The starting design was an antibody Fv modelled against the helices and an adjoining loop of a DUF1488 domain-containing protein from Pseudomonadota. Nothing was measured: all structures and outcomes here were computed.

Target: MSGRTEGPWAYQEQSDAYTHIVRGPNNRFICQLSQDSSGEIERTARLISAAPEMRDELQMLCDVLEAGADPLPVEVDARIAFARAAIAKANGEQP

Starting design: VH: QVQLVESGGGVVRPGRSLRLSCAASGFTFSSTEMNWVRQAPGKGLEWVAYINKNGNKKYYRDSVKGRFTISRDDSKNTLYLQMNSLRTEDTAVYYCARSFFLYSYSSSSYPLFSVWGLGTTVTVSS VL: DIVMTQSPLSLSVTPGEPASISCRSSQSLLDRYGFAYLDWYLQKPGHSPQLLIYLASRRASGVPDRFSGSGSGTEYTLKISRVEAEDVGVYYCMQGRQGSLTFGQGTKLEIK

In silico complex, binder last:
Amino acid sequence: MSGRTEGPWAYQEQSDAYTHIVRGPNNRFICQLSQDSSGEIERTARLISAAPEMRDELQMLCDVLEAGADPLPVEVDARIAFARAAIAKANGEQP
Amino acid sequence: QVQLVESGGGVVRPGRSLRLSCAASGFTFSSTEMNWVRQAPGKGLEWVAYINKNGNKKYYRDSVKGRFTISRDDSKNTLYLQMNSLRTEDTAVYYCARSFFLYSYSSSSYPLFSVWGLGTTVTVSS
Amino acid sequence: DIVMTQSPLSLSVTPGEPASISCRSSQSLLDRYGFAYLDWYLQKPGHSPQLLIYLASRRASGVPDRFSGSGSGTEYTLKISRVEAEDVGVYYCMQGRQGSLTFGQGTKLEIK
């Protein structure tokens, strides 16, 4: 049983440059960062919003690479593709 | 060398049974998910059945459910399809295919058919 | 079941020329993370199918870069920038979004 809010999470796009909120499914409040207009806080919030994907894809990448898994190259490549997408979300890519 | 080789096809009358086998080599069969996919003469591909690596989850296309049974024997690196109550519309080349699922811990699952067998022909006719 | 519709169903191409194959699904193939569960397979004459493209746009290992896939939602395209003789065969799209997996009807590519 998960004891935390499942993903995906998202940075809440705002007209107010000072408010930085991360939300989960069904508009569930996850966190609010410092009220500040600097791009650093937005980038930090977007990193936080990617946490569910990054954790999940890191786990699955570990699983496919563990001894005895015997993956085909295409299976590893596909897993890397999912991991790369999680990193892209963390970097705020694909607005 | 990764390879899947099907056998057990043949010509049978409607209502009869056949058992297909798929021999796997060159990879760890017990850690993979397996499928049967068929192709009627002059037609496209049609997924038939799926079995997970533990053998405790099996899924079938509606048109074969209750008539076909997918199974595996990991000690022999072999996948099976037991086909009962065959109909003329079951006439096809049957491929076994290795799949793996691309998904996070979310509800979505996404199989890729990464390795395909050579195919075995089943003809159901009088 | 998600219905997969390909067009054209047959394509005759001069060697060295481009080819384009479309695939439309009756429902979105996107998951909650934005991944498109659309694959392309090639079945060469007398052979079993082989994976070409997965996740709409990613080439499988060993697939030449003249093959590219694109699309999202319900519309997807496979392009071959310069068709070669070894590209002949039947191309199938497949949706992996739902467990009752479905293929398009196939597109036969020939050299004229």
């Amino acid at each position: 049983m998960s004891g935390r809010t499942e993903g995906p999470w998202a940075y809440q796009e705002q007209s107010d440059a000072y408010t930085h909120i991360v939300r989960g499914p069904n508009n569930r409040f996850i966190c609010q960062l410092s009220q500040d207009s600097s791009g650093e806080i937005e980038r930090t919030a977007r990193l936080i919003s990617a946490a569910p994907e990054m954790r999940d894809e890191l786990q699955m990448l570990c699983d496919v690479l563990e001894a005895g898994a015997d993956p085909l190259p295409v299976e590893v490549d596909a897993r890397i593709a999912f991991a790369r997408a999680a990193i892209a979300k963390a970097n705020g890519e694909q607005p | 060398q990764v390879q899947l080789v099907e056998s057990g096809g043949g010509v049978v009358r409607p209502g009869r049974s056949l058992r297909l086998s798929c021999a796997a080599s060159g990879f760890t069969f017990s850690s993979t998910e397996m499928n049967w996919v068929r192709q009627a003469p002059g037609k496209g591909l049609e997924w038939v059945a799926y079995i997970n690596k533990n053998g405790n989850k099996k899924y079938y296309r509606d048109s074969v459910k209750g008539r076909f049974t997918i199974s595996r024997d990991d000690s022999k690196n072999t996948l099976y399809l037991q086909m009962n109550s065959l109909r003329t519309e079951d006439t096809a080349v049957y491929y076994c295919a290795r799949s793996f699922f691309l998904y996070s811990y979310s509800s979505s699952s996404y199989p890729l058919f990464s390795v395909w067998g050579l195919g075995t022909t089943v003809t159901v006719s009088s | 079941d998600i219905v997969m519709t390909q067009s054209p169903l047959s394509l005759s191409v001069t060697p060295g020329e481009p080819a384009s194959i479309s695939c439309r699904s009756s429902q979105s193939l996107l998951d909650r993370y934005g991944f498109a569960y659309l694959d392309w397979y090639l079945q060469k004459p007398g052979h079993s199918p082989q994976l070409l493209i997965y996740l709409a746009s990613r080439r499988a290992s060993g697939v030449p870069d003249r093959f590219s896939g694109s699309g999202s939602g319900t519309e997807y395209t496979l392009k071959i920038s310069r068709v070669e003789a070894e590209d002949v065969g039947v191309y199938y799209c497949m949706q992996g979004r739902q467990g009752s997996l479905t293929f398009g009807q196939g597109t036969k590519l020939e050299i004229k």

Numbering is sequential along each chain, not by an antibody scheme. Binder residues are marked VH or VL, and unmarked residues belong to the target.

In CDR-H1, VH Thr28 and VH Ser31 hydrogen-bonded to the target loop at Asp70 and Ala69. CDR-H3 formed a salt bridge from VH Arg98 to Glu75 and laid bulky side chains along the helices, while VL covered a largely nonpolar patch around Phe82. This design was the first incumbent, the best so far, and each mutant was built on the incumbent and compared with it.

VH Phe101Trp + VH Leu102Tyr + VH Ser104Val + VL Tyr33Lys was predicted to be unfavorable for binding. VH Leu102 had rested against Ala78 and Phe82, and VL Tyr33 against Pro8 and Glu53. Enlarging three CDR-H3 residues may have crowded the interface, but the mutant could not be placed reliably, so its contacts were unknown.

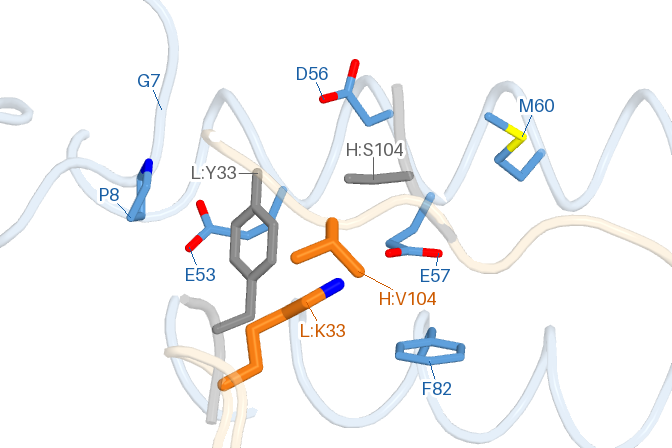
VL Tyr33Lys and VH Ser104Val near Pro8, Glu53 and Glu57, with old side chains gray, new ones orange and target residues blue. Here and below, any dashes link polar atoms that lie close in one sampled model; a bond that most other predictions lack is treated as absent in the text.

The computed affinity of VH Arg98Asn + VH Tyr105Trp + VH Ser114Met came out behind the incumbent's. No dependable pose emerged. Short, neutral asparagine could not reproduce the salt bridge from VH Arg98 to Glu75, a plausible cost, though one inseparable from the other substitutions.

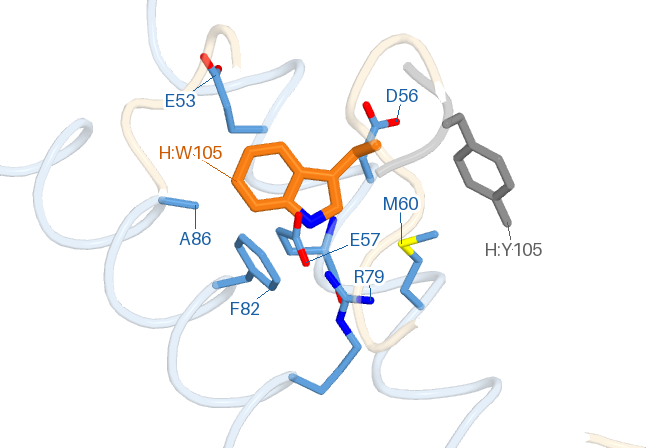
VH Tyr105Trp, overlaid on the incumbent's pose, near Glu53, Asp56 and Glu57.

Mutant VH Phe27Lys + VH Thr28Tyr + VL Phe35Tyr was modelled as affinity-lowering. Its placement was uncertain. One tyrosine may have disturbed the hydrogen bonds from VH Thr28 to Asp70, while the other added a hydroxyl where VL Phe35 had met nonpolar Phe82 and Ala85.

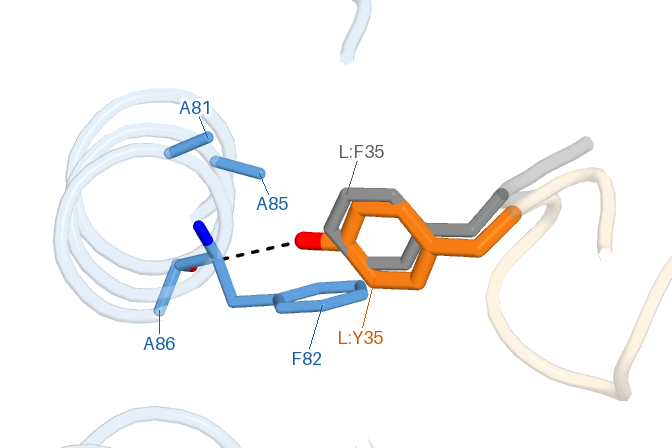
VL Phe35Tyr beside Phe82 and Ala85.

For VH Arg98Lys + VH Phe100Gln + VL Tyr33His + VL Leu55Phe, the predicted effect was unfavorable. Lysine kept the positive charge that had paired with Glu75, but the VH Phe100 ring against that residue was gone, and VL Leu55, a partner of Phe82, became bulkier. Without a trustworthy pose, the cause remained open.

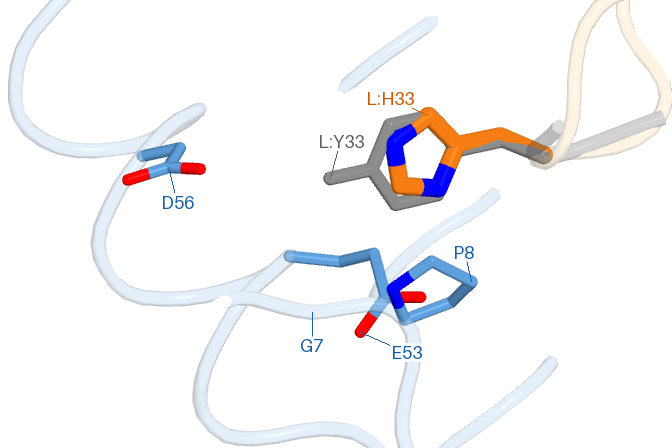
VL Tyr33His, overlaid on the incumbent's pose, near Pro8 and Glu53.

The modelled affinity of VH Leu102Arg + VL Phe35Leu + VL Ala36Ser came out about even, and the incumbent stayed. VH Arg102 traded packing against Ala78 and Phe82 for a salt bridge to Glu57, and VH Tyr110 gained contact with Phe82. VL Leu35 still met Phe82 and Ala85, suggesting that a ring was dispensable there. VL Ser36 made no lasting contact.

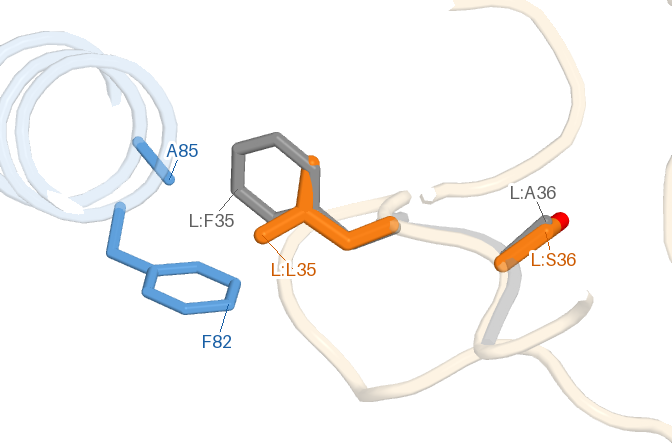
VL Phe35Leu and VL Ala36Ser with Phe82 and Ala85, the incumbent overlaid on the mutant's pose.

Mutant VH Ser31Asp + VH Tyr103Phe + VL Tyr54Phe was predicted to lower affinity. It lacked the hydroxyl with which VL Tyr54 had presumably bonded to the Ala78 backbone, and VH Asp31 may have been repelled by Asp70. No reliable structure was available to check either idea.

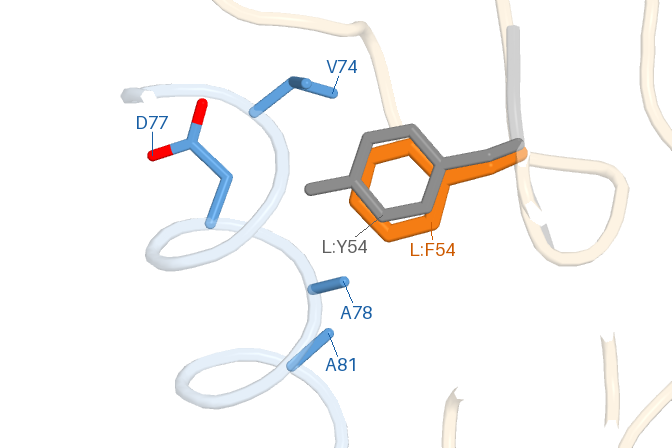
VL Tyr54Phe near Val74, Asp77 and Ala78.

VH Tyr105Trp + VL Arg32Ser + VL Tyr33Glu + VL Tyr54Arg had an unfavorable computed effect on binding. The pose was unresolved, but two new charges looked poorly matched: glutamate replaced a ring beside acidic Glu53, and arginine replaced one lying on nonpolar Val74 and Ala78.

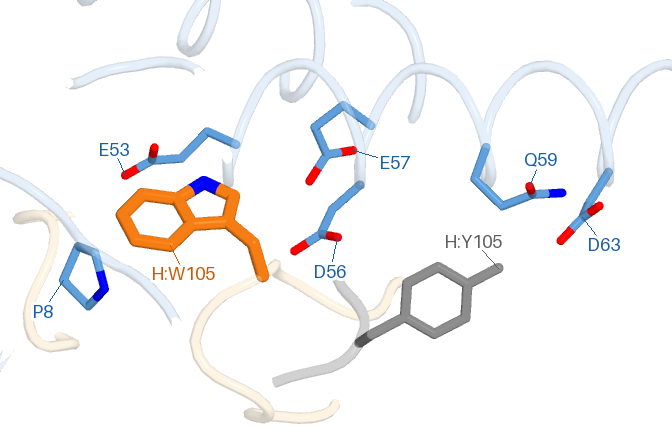
VH Tyr105Trp, overlaid on the incumbent's pose, near Asp56, Gln59 and Asp63.

In predicted affinity, VH Thr28Asn + VH Tyr103Ala + VL Phe35Val + VL Ala60Trp fell behind. Shrinking VH Tyr103 and VL Phe35 may have uncovered Met60 and Phe82, while tryptophan added bulk near Val74. The mutant found no convincing position on the target.

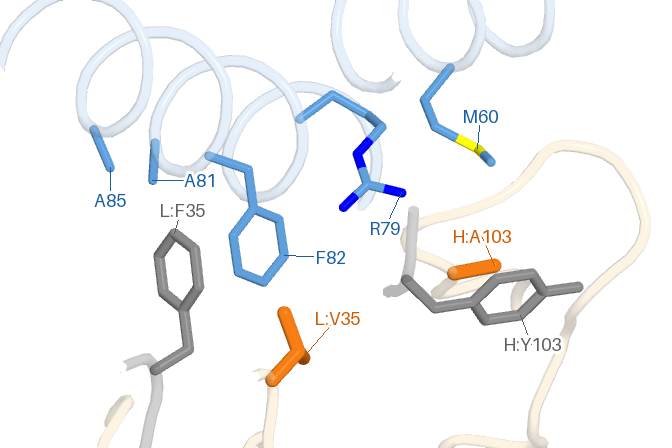
VH Tyr103Ala and VL Phe35Val with Met60, Phe82 and Ala85.

Mutant VH Arg98Tyr + VH Phe100Trp + VH Phe101Trp + VL Tyr37Arg was computed to be affinity-lowering. Its contacts could not be established. Removing the charged partner of Glu75 while enlarging two nearby rings plausibly spoiled the fit.

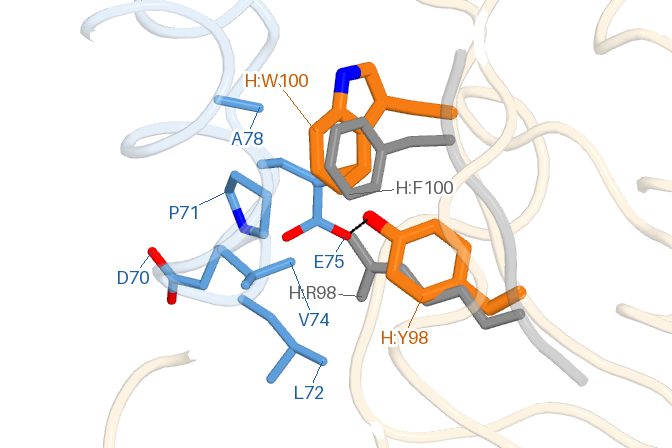
VH Phe100Trp and VH Arg98Tyr around Leu72 and Glu75.

VH Thr32Val + VH Tyr105Pro + VL Arg32Ser + VL Phe35Leu was predicted to be strongly favorable for binding, and it became the incumbent. VH Pro105 kept the contact with Asp56, and VL Leu35 those with Phe82 and Ala85. VH Tyr110 gained Phe82, as in the earlier mutant containing VL Leu35. Meanwhile VL Ser32 let go of Pro8, VH Tyr103 eased away from Met60, and VH Val32 had no stable partner.

These contacts hardly explained so large a gain. Proline may have stiffened CDR-H3 in a useful shape, but no substitution was tested alone, and all four were carried forward.

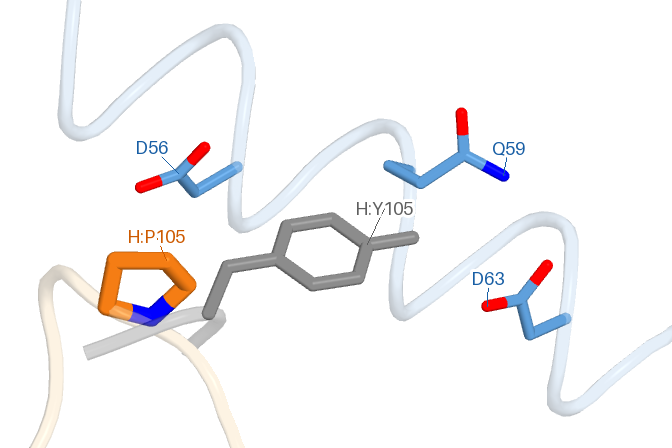
VH Tyr105Pro near Asp56, Gln59 and Asp63.

The expected affinity of VH Phe100Arg + VH Ser106His + VL Arg58Asp came out behind the new incumbent's. VH Arg100 gained a salt bridge to Glu75 and hydrogen bonds to the backbone of Ala69 and Asp70, but gave up Val64. VH His106 reached Pro8 while losing serine's hydrogen bond to Asp56, and VL Asp58 only grazed Ala81. The added polar contacts apparently did not repay these losses.

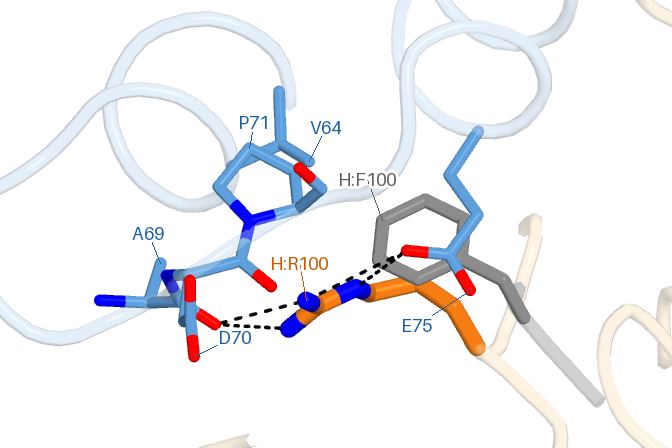
VH Phe100Arg among Val64, Ala69, Asp70 and Glu75.

Mutant VH Arg98Thr + VH Tyr103Trp + VH Leu112Met + VL Gly34Glu was modelled as sharply affinity-lowering. It yielded no credible pose. Once more the Glu75 salt bridge lost its arginine, though replacing VH Leu112 against Val74, or a flexible glycine in CDR-L1, could also have mattered.

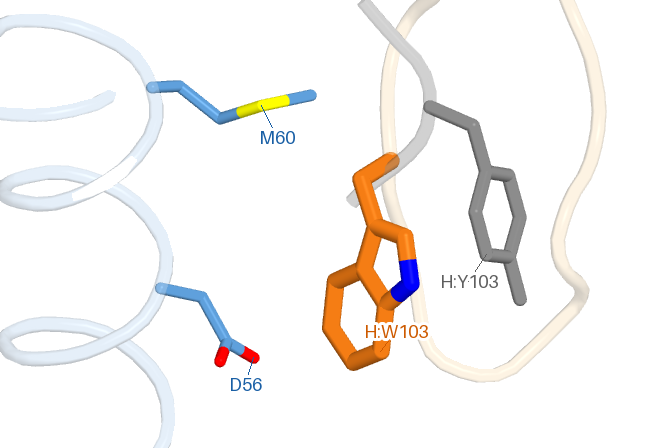
VH Tyr103Trp near Asp56 and Met60.

The predicted effect of VH Thr28Trp + VH Leu102Glu + VH Ser104Arg + VL Tyr37Val was unfavorable. VH Trp28 leaned on Gly68 and lost the backbone hydrogen bond to Asp70, VL Val37 no longer reached Phe82, and VH Glu102 found no steady partner. VH Phe101 gained packing around Arg79, but other contacts with Ala69, Asp56 and Val74 disappeared.

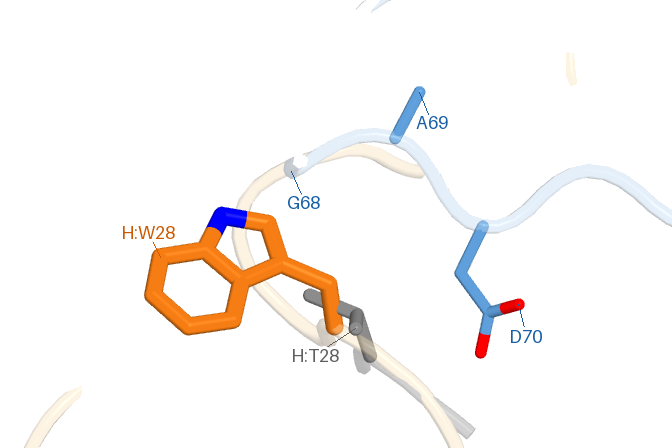
VH Thr28Trp beside Gly68, Ala69 and Asp70.

Set against the incumbent, VH Ser31Met + VH Phe101Asp + VH Pro105His + VL Tyr54Trp trailed in computed affinity. VH Met31 lost serine's hydrogen bond to the Gly68 backbone, and VH His105 met Glu53 and Glu57 instead of Asp56. VL Trp54 reached Ala81, but VL Arg58 lost it, so the larger ring may merely have displaced a neighbor. VH Phe100 also exchanged Val64 for Ala78.

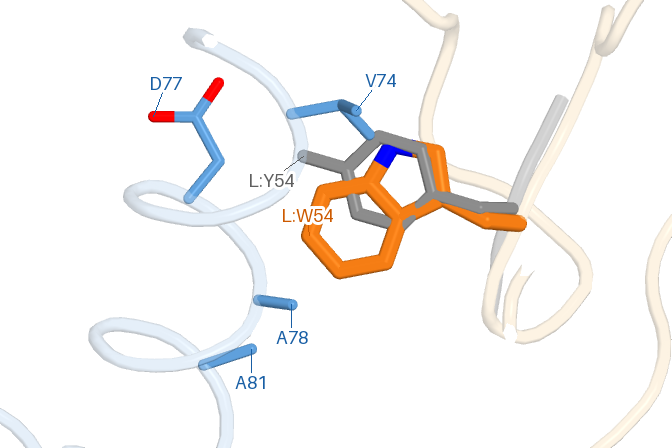
VL Tyr54Trp with Val74, Asp77, Ala78 and Ala81.

Mutant VH Glu33Asn + VL Asp31Ser + VL Arg58Tyr was predicted to be roughly affinity-preserving and was not kept. The first two positions had little or no target contact, and VL Tyr58 lay against Ala81 as arginine had. Extra packing by VH Phe100 and VH Phe101 may have offset the lost contact between VH Pro105 and Asp56.

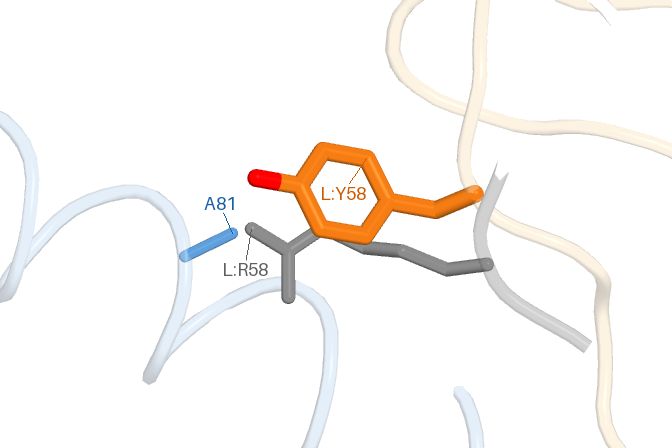
VL Arg58Tyr beside Ala81.

VH Leu102His + VH Phe113Ile + VL Ser100Pro was computed to be favorable for binding and became the incumbent. Where VH Leu102 had only brushed Arg79, histidine hydrogen-bonded to Glu57 and Arg79 and nestled against Met60, Arg79 and Phe82. A compact ring able to donate and accept hydrogen bonds seemed well suited to this mixed site. VH Phe101 added a backbone hydrogen bond to Arg79, and VL Tyr33 reached Ala86. The other two substitutions made no persistent contact but may have helped indirectly.

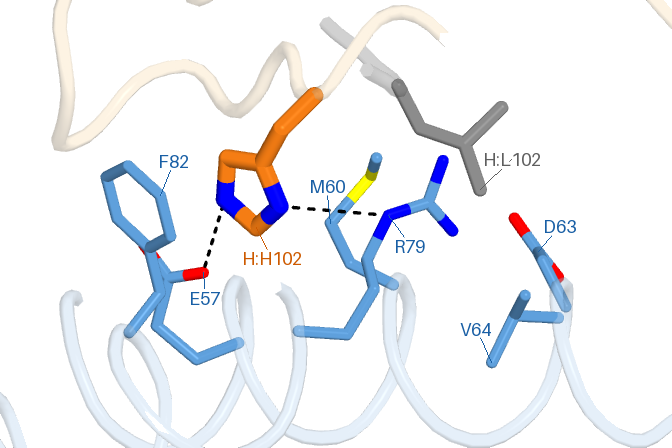
VH Leu102His among Glu57, Met60, Arg79 and Phe82.

That mutant was the best overall, predicted to be far better than the start, with moderate confidence in its interface. It carried VH Thr32Val + VH Leu102His + VH Tyr105Pro + VH Phe113Ile + VL Arg32Ser + VL Phe35Leu + VL Ser100Pro.

Final design: VH: QVQLVESGGGVVRPGRSLRLSCAASGFTFSSVEMNWVRQAPGKGLEWVAYINKNGNKKYYRDSVKGRFTISRDDSKNTLYLQMNSLRTEDTAVYYCARSFFHYSPSSSSYPLISVWGLGTTVTVSS VL: DIVMTQSPLSLSVTPGEPASISCRSSQSLLDSYGLAYLDWYLQKPGHSPQLLIYLASRRASGVPDRFSGSGSGTEYTLKISRVEAEDVGVYYCMQGRQGPLTFGQGTKLEIK

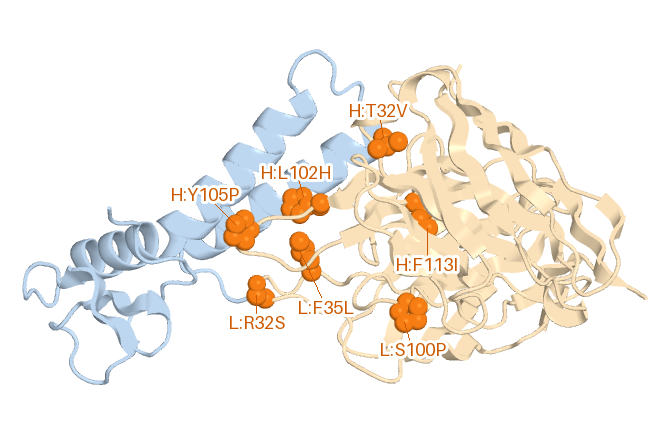
The final complex, with the target pale blue, the binder pale orange and side chains that differ from the start as orange spheres.

Against this target, the predictions favored small hydrogen-bonding residues at VH 28 and VH 31 for the Asp70 loop, arginine at VH 98 for Glu75, and phenylalanine at VH 100 against Val64. Further along CDR-H3, they favored histidine at VH 102 linking Glu57 and Arg79, with proline at VH 105 and serine at VH 106 beside Asp56. Phe82 was best surrounded by leucines and tyrosines (VL Tyr33, VL Leu35, VL Tyr37, VL Leu55 and VH Tyr110), with VL Tyr54 covering Val74, Asp77 and Ala78.

Because substitutions always came in groups, these preferences remained inferences. Within that limit, the predictions argued against replacing VH Thr28, VH Arg98 or VL Tyr54, adding acidic side chains beside the target's own, and introducing tryptophan, which appeared only in mutants that fell behind.